# Designing a minibinder for a DUF309 protein

The target is a DUF309 domain-containing protein from Desulfovibrio subterraneus.

Target sequence: MTAAGRTAKHAHLSAPLSEAERHLLTDEGIRLWNQGAWFACHEAFEALWMAETEQHRDVYKALIQMAAAMHHAERGNNTGAARLFNRACHLLQMRTTSADAAIGIDLVPALHWLQSVVHIVNEANTTTSPPPFRLKRL

Starting binder sequence: MSREEEKEALKKLQKKIFREKVKSFLEVVGGEVGDMKAQGASEEEIREFLEEAKKDLIEIIEDYLKNREMLRKRFSQ

Here is the predicted structure of the unmutated complex.
Amino acid sequence: MTAAGRTAKHAHLSAPLSEAERHLLTDEGIRLWNQGAWFACHEAFEALWMAETEQHRDVYKALIQMAAAMHHAERGNNTGAARLFNRACHLLQMRTTSADAAIGIDLVPALHWLQSVVHIVNEANTTTSPPPFRLKRL
Amino acid sequence: MSREEEKEALKKLQKKIFREKVKSFLEVVGGEVGDMKAQGASEEEIREFLEEAKKDLIEIIEDYLKNREMLRKRFSQ
């Protein structure tokens, strides 16, 4: 992938999202995650990431990486999934105390889930699927 | 928000995001070509870069179409 392709996938929106648009996408991202629609979930959180101009971009990046990791795990790419789960876990660990309220997602149980998933995938047993986990609004 | 209003709002958002991705992509490609020329890149090197950039643009378009189709399926009855 060219540098241009990488930059385009991480670009900021030139026009901001309204609060109603942000809430709609947040609800959509949660719904898609809870339905296991990993590609569409990734796209919804990526849109929120592109719209975010503040310190919470890394939280959306963690959510994007969670969806990408589930996509890879589902296809048997356990090494790729493990890398993404570890990165997402780190990003959620490093989030500010205001992040959950700011983005409107309850991230405490998400971090706990990620920590358990990382523990499983790092033990080199690649046959165990991540346990189910549901996102919810704060 | 009604189901139809939600569908239309999500369609508008998908289109807005797609337009921004394409715009940013083309701006970066143009800047990269300019930088390559300033650094003495050959016509062949520029051509090869543009062929790879074209593949990346196609991927952006395909992702948009896939995301639009998934939206259509969600709201079909």
């Amino acid at each position: 992938m060219t540098a241009a392709g990488r930059t385009a996938k991480h670009a900021h929106l030139s026009a901001p999202l309204s609060e109603a648009e942000r809430h709609l996408l947040t609800d959509e991202g949660i719904r898609l995650w809870n339905q296991g629609a990993w590609f569409a979930c990734h796209e919804a959180f990526e849109a929120l990431w592109m719209a975010e101009t503040e310190q919470h971009r890394d939280v959306y990046k963690a959510l994007i990486q969670m969806a990408a990791a589930m996509h890879h795990a589902e296809r048997g790419n356990n090494t790729g999934a493990a890398r993404l789960f570890n990165r997402a876990c780190h990003l959620l660990q490093m989030r500010t105390t205001s992040a959950d309220a700011a983005i409107g997602i309850d991230l405490v149980p998400a971090l706990h889930w990620l920590q358990s998933v990382v523990h499983i995938v790092n033990e080199a047993n690649t046959t165990t699927s991540p346990p189910p986990f549901r996102l919810k609004r704060l | 928000m009604s189901r139809e209003e939600e569908k239309e709002a999500l369609k508008k958002l998908q289109k807005k995001i797609f337009r921004e991705k394409v715009k940013s992509f083309l701006e970066v490609v143009g800047g990269e070509v300019g930088d390559m020329k300033a650094q003495g890149a050959s016509e062949e090197e520029i051509r090869e870069f543009l062929e790879e950039a074209k593949k990346d643009l196609i991927e952006i378009i395909e992702d948009y179409l896939k995301n639009r189709e998934m939206l259509r399926k969600r709201f079909s009855q």

All structures and effects on binding here are computed predictions, not measurements.

## Variant 1

Q: The binder's first helix takes E to L at positions 6 and 20. E6 rests on target L24, near the like-charged E28; E20 touches target L13 and hydrogen-bonds to S14. Which way does predicted binding move?

A: Upward, and this becomes the running best. Binder L6 only grazes target L24, while L20 packs against target L13 and A15. Less charge repulsion or better nonpolar packing could be responsible.

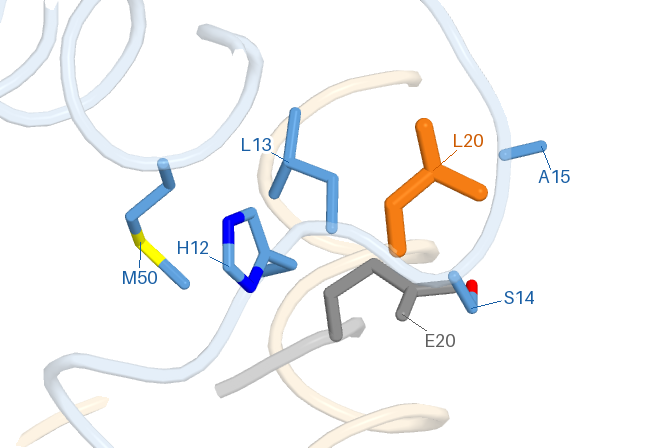
E to L at position 20 beside target L13, S14 and A15, with the old side chain gray, the new one orange and target residues blue. Only one of the repeated predictions is pictured each time, with dashes for its possible hydrogen bonds; the discussion ignores those that don't recur across predictions.

## Variant 2

Q: In the second helix, A to Q at position 53 replaces a residue that grazes target T2. Is that bad news for binding?

A: No, predicted binding rises, and the substitution is kept. Q53 only brushes target A8, but binder F25 and D56 now reach target K9, and binder S24 hydrogen-bonds to the target's S14 backbone. The benefit is probably indirect.

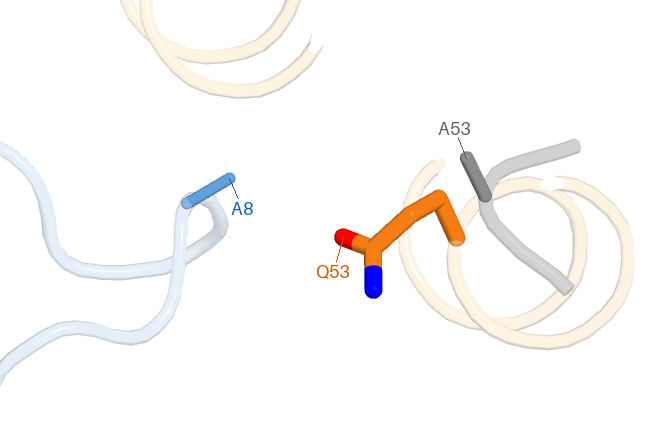
A to Q at position 53, with target A8.

## Variant 3

Q: Binder I17 packs against target L25 and A47. Would I to L at position 17 be bad news?

A: Yes, modelled binding weakens. The leucine keeps both contacts and adds target L17, but binder K21 loses its salt bridge to target E46, and binder N67 leaves target E43. Isoleucine's shape may seat the helices better.

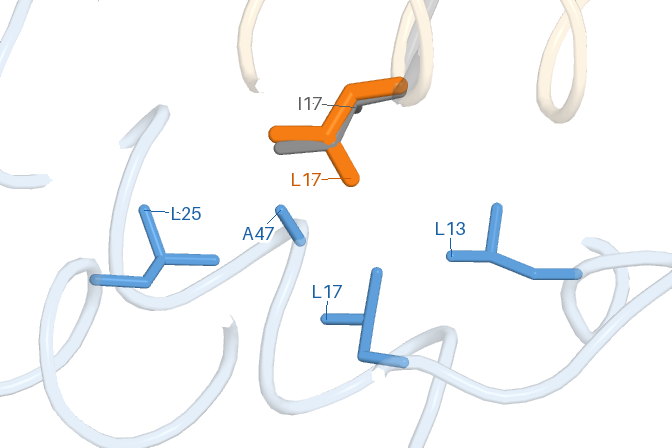
I to L at position 17, with target L17, L25 and A47.

## Variant 4

Q: Binder K21 forms salt bridges with target E43 and E46 and lies against M50. Is K to W at position 21 favourable?

A: No, it is predicted to be unfavourable. Tryptophan keeps target M50 and hydrogen-bonds to the H10 backbone, but the salt bridges vanish and the binder shifts. This acidic patch likely prefers a positive charge.

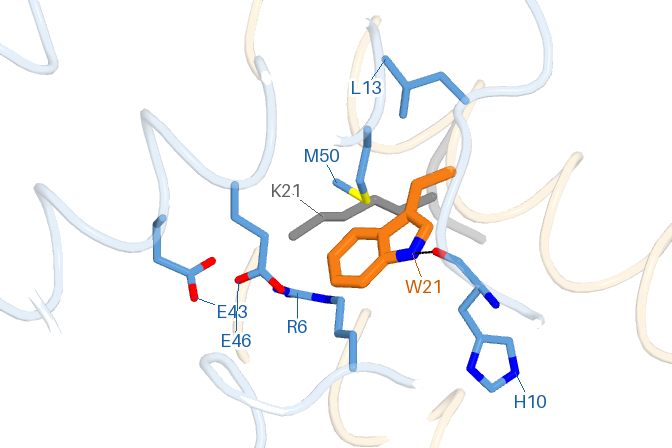
K to W at position 21, with target H10, E43, E46 and M50.

## Variant 5

Q: A to I at position 9 comes with F to N at position 25. Binder A9 grazes target L24, and F25 packs against target A8 and K9. In which direction does binding change?

A: Sharply downward in the prediction, with no reliable bound arrangement. Losing the aromatic ring or crowding position 9 could each contribute.

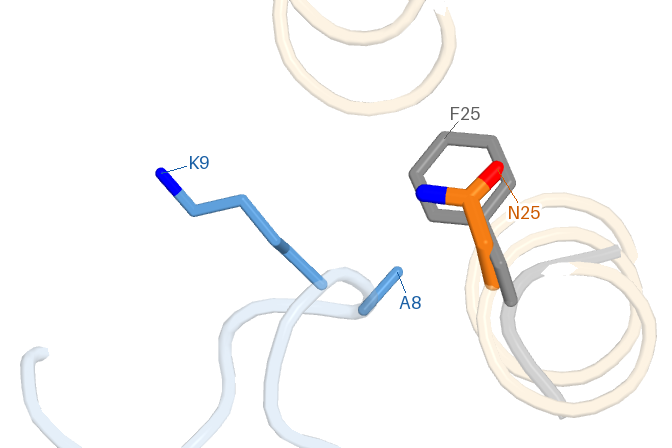
F to N at position 25, overlaid on the running best's pose, with target A8 and K9.

## Variant 6

Q: Binder V29 brushes target A8, and binder I60 packs against target K9. Does binding suffer with V to I at position 29 and I to W at position 60?

A: Yes, predicted binding suffers greatly, and the binder cannot be placed with confidence. Both side chains grow, so crowding near the target's loop is plausible, though neither is tested alone.

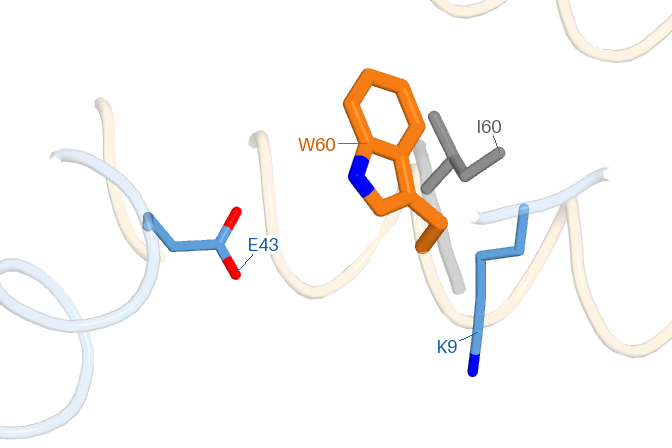
I to W at position 60, overlaid on the running best's pose, with target K9 and E43.

## Variant 7

Q: Binder S24 hydrogen-bonds to the backbone of target H12 and S14, and binder E27 grazes S14. Is it bad news to make S to L at position 24 and E to D at position 27?

A: Yes, computed binding falls. Binder L24 touches target A11 without those hydrogen bonds, D27 makes no lasting contact, and binder F25 and D56 lose their packing on target K9. Leucine may be too large here, although position 27 could share the blame.

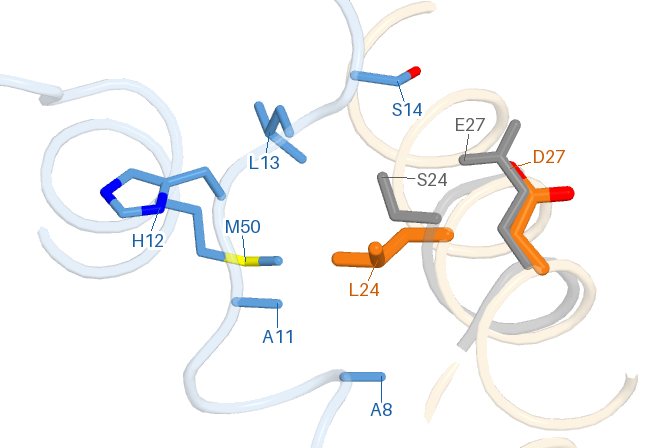
S to L at position 24 and E to D at position 27, with target A11, H12 and S14.

## Variant 8

Q: Binder K21 pairs with target E43 and E46, and binder S24 bonds to the target's loop backbone. Are K to R at position 21 and S to A at position 24 favourable?

A: They are predicted to be neutral, so the running best stays. Binder R21 keeps target E46 and M50, loses E43 and hydrogen-bonds to the K9 backbone. Binder A24 packs against target L13 and S14. Preserving charge at 21 and small size at 24 may suffice.

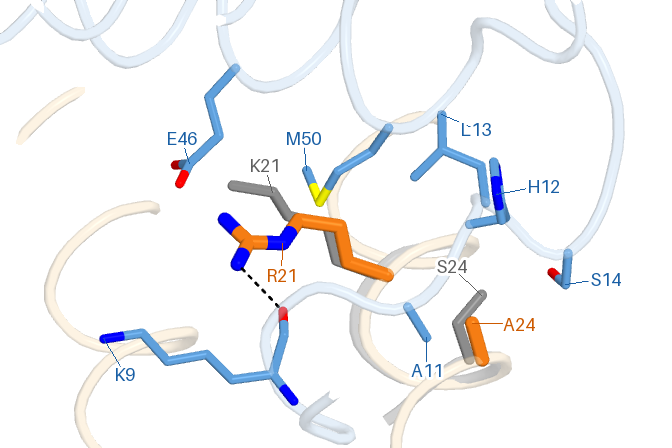
K to R at position 21 and S to A at position 24, with target K9, L13, S14 and E46.

## Variant 9

Q: K to Y at position 7 accompanies N to Q at position 67. Binder K7 has no lasting target contact, and N67 touches target E43. Which way does binding go?

A: Predicted binding improves, and both substitutions join the running best. Y7 also makes no lasting contact, while Q67 reaches target F39 as well as E43. That added packing may help, but an indirect effect of the tyrosine cannot be excluded.

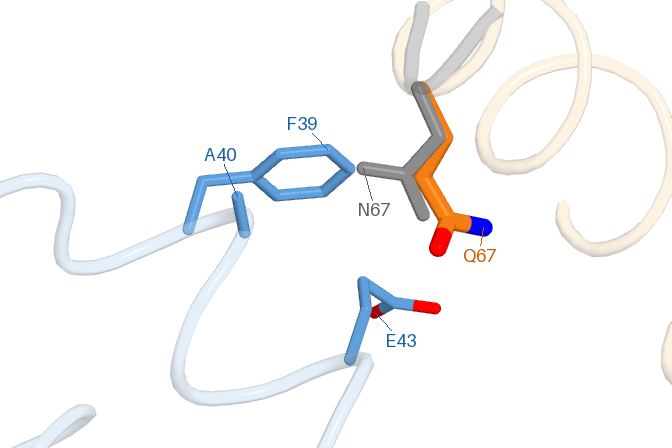
N to Q at position 67, with target F39, A40 and E43.

## Variant 10

Q: Binder D56 packs against target K9 and forms a salt bridge with it. Is D to L at position 56 bad news?

A: Yes, modelled binding drops steeply. Leucine touches target M1 and G5 instead, and binder L20 and S24 lose contacts with target S14. The charge pair probably helps hold the target's loop in place.

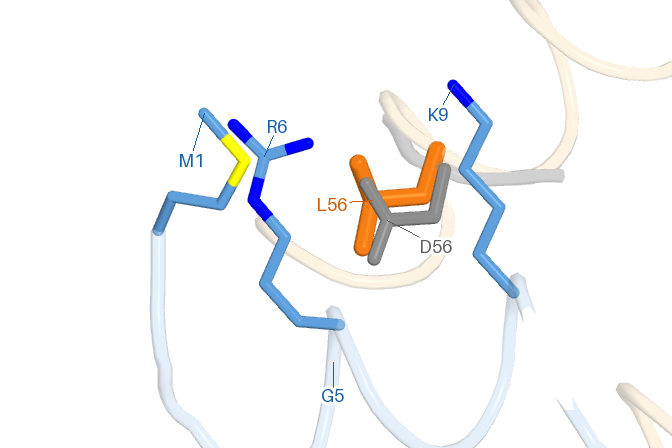
D to L at position 56, with target M1, G5 and K9.

## Variant 11

Q: Binder E32 only skims target A3. Would E to D at position 32 harm binding?

A: Yes, binding is expected to weaken. D32 has no stable contact, binder F25 loses target A8 and K9, and binder V28 loses A8. Position 32's own faint contact does not explain this well.

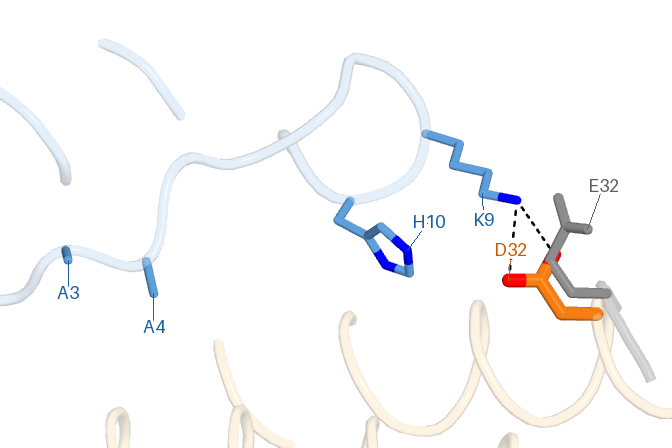
E to D at position 32, with target A3, A4, K9 and H10.

## Variant 12

Q: Binder F25 packs against target A8 and K9, and binder D56 pairs with that lysine. Are F to L at position 25 and D to Y at position 56 favourable?

A: No, the prediction is unfavourable. Neither new residue holds a target contact, and binder V28 and I60 also let go of the loop. The loop seems to need the ring, the negative charge or both.

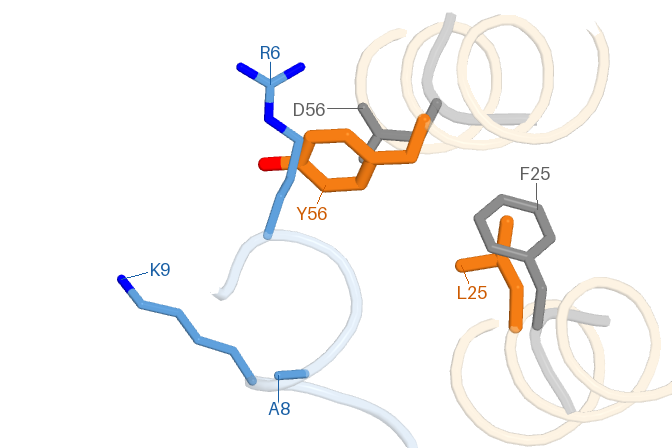
F to L at position 25 and D to Y at position 56, with target R6, A8 and K9.

## Variant 13

Q: Binder K66 lies against target F39. Binder R74 forms a salt bridge with target E28 and touches the like-charged R31. Where does binding head with K to E at position 66 and R to Q at position 74?

A: Predicted binding deteriorates greatly. E66 still touches target F39, while Q74 trades the salt bridge for hydrogen bonds to target R31 and Q35. Contacts with target A8 and K9 are also lost. Making the binder more negative near an acidic surface is a likely cause.

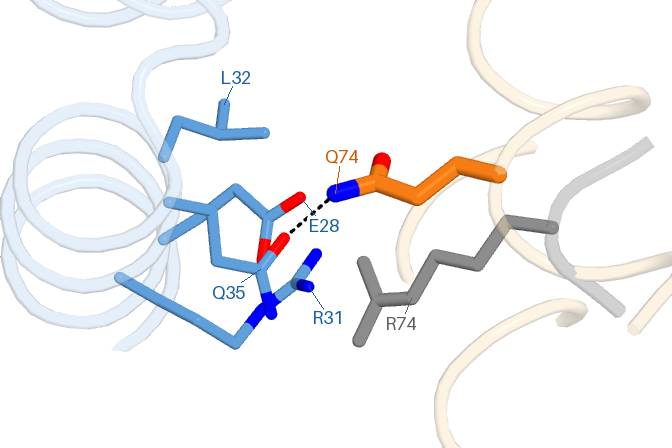
R to Q at position 74, with target E28, R31 and Q35.

## Variant 14

Q: Binder L10 packs against target L24 and E28, and binder K23 against target S14. Are L to V at position 10 and K to I at position 23 bad news?

A: Yes, computed binding suffers badly. V10 keeps target E28 but loses L24, I23 still touches S14, and contacts around target K9 rearrange. Valine may be too short, though its effect is not isolated.

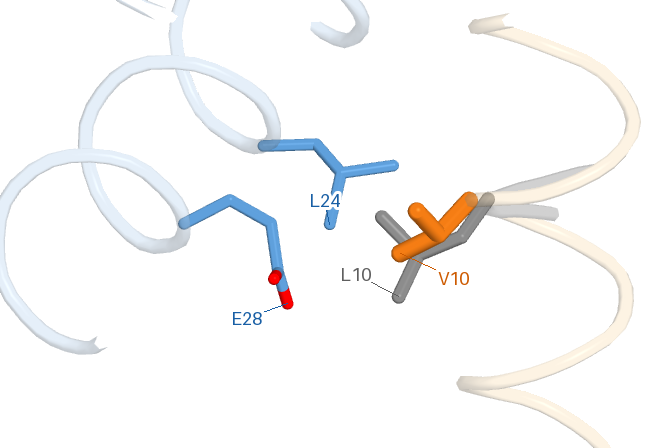
L to V at position 10, with target L24 and E28.

## Variant 15

Q: Binder Q67 packs against target F39 and E43. Would Q to V at position 67 be a setback?

A: It is predicted to be neither good nor bad, and glutamine stays. Valine keeps both contacts, suggesting that packing matters more here than the amide group.

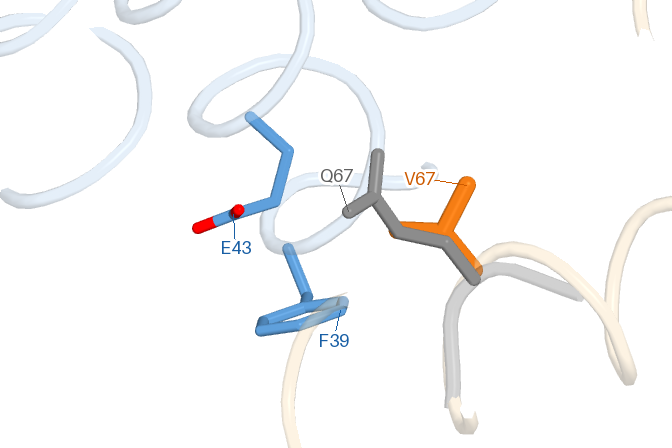
Q to V at position 67, with target F39 and E43.

## Variant 16

Q: Binder L10 rests on target L24 and E28, and binder K23 on target S14. Are L to F at position 10 and K to M at position 23 favourable?

A: No, they are strongly unfavourable in the model. F10 keeps both contacts, but M23 loses S14 and the binder shifts, shedding packing on target E21 and L24 elsewhere. Position 10 may need leucine's size, but variant 14 also removes K23, so the lysine could be what matters.

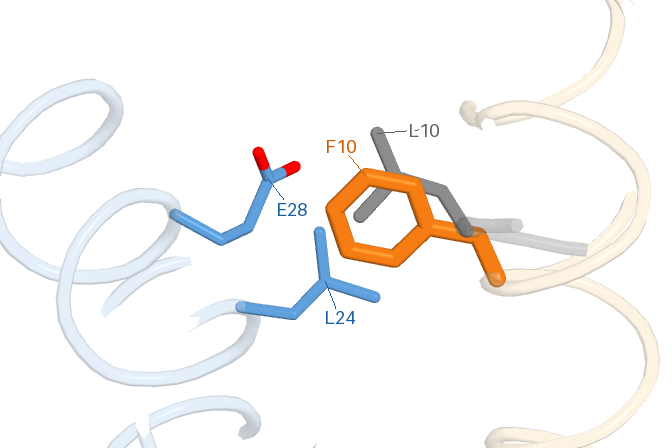
L to F at position 10, with target L24 and E28.

## Variant 17

Q: Binder A9 grazes target L24, and binder D63 touches target F39 near the like-charged E43. How does binding respond to A to D at position 9 and D to E at position 63?

A: Predicted binding falls sharply. D9 still skims target L24, while E63 loses F39 and remains near E43. Lost packing, or a new charge beside a nonpolar residue, could explain it.

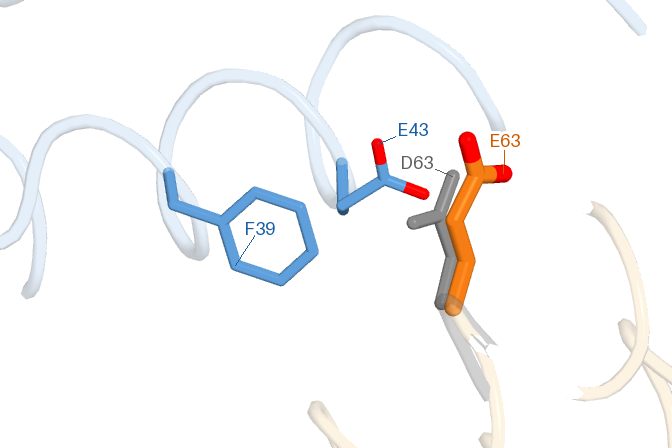
D to E at position 63, with target F39 and E43.

## The best design

Variant 9 is the best overall, with far better predicted binding than the start and a confidently modelled interface. It carries E to L at positions 6 and 20, K to Y at position 7, A to Q at position 53 and N to Q at position 67.

Final binder sequence: MSREELYEALKKLQKKIFRLKVKSFLEVVGGEVGDMKAQGASEEEIREFLEEQKKDLIEIIEDYLKQREMLRKRFSQ

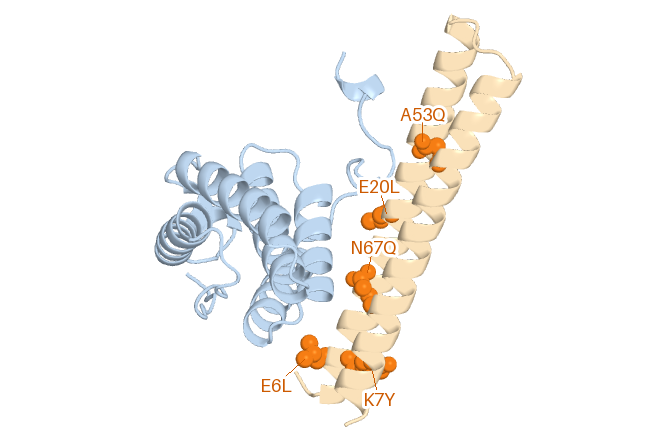
The final complex, with the target pale blue, the binder pale orange and side chains that differ from the start as orange spheres.

## What this target wants

The predictions favor a nonpolar strip on the binder's first helix: L10, L13 and I17 against the target's helices around L24, L25 and A47, and L20 against its loop at L13 and A15. Binder F25, V28 and I60 pack around target A8 and K9, and a small residue suits position 24. Along the second helix, positions 63, 66, 67 and 70 cover target F39, with glutamine or valine acceptable at 67.

They also favor complementary charges: binder K16 with target E21, a positive residue at 21 with target E46, binder D56 and E59 with target K9, and binder R74 with target E28.

Avoid removing the charge at 21 or 56, or making even the conservative swaps to leucine at 17 and aspartate at 32. On the weaker evidence of paired substitutions, the predictions also disfavor resizing position 10, adding bulk at 9, 24, 29 or 60, lengthening D63, and replacing K23, F25, K66 or R74.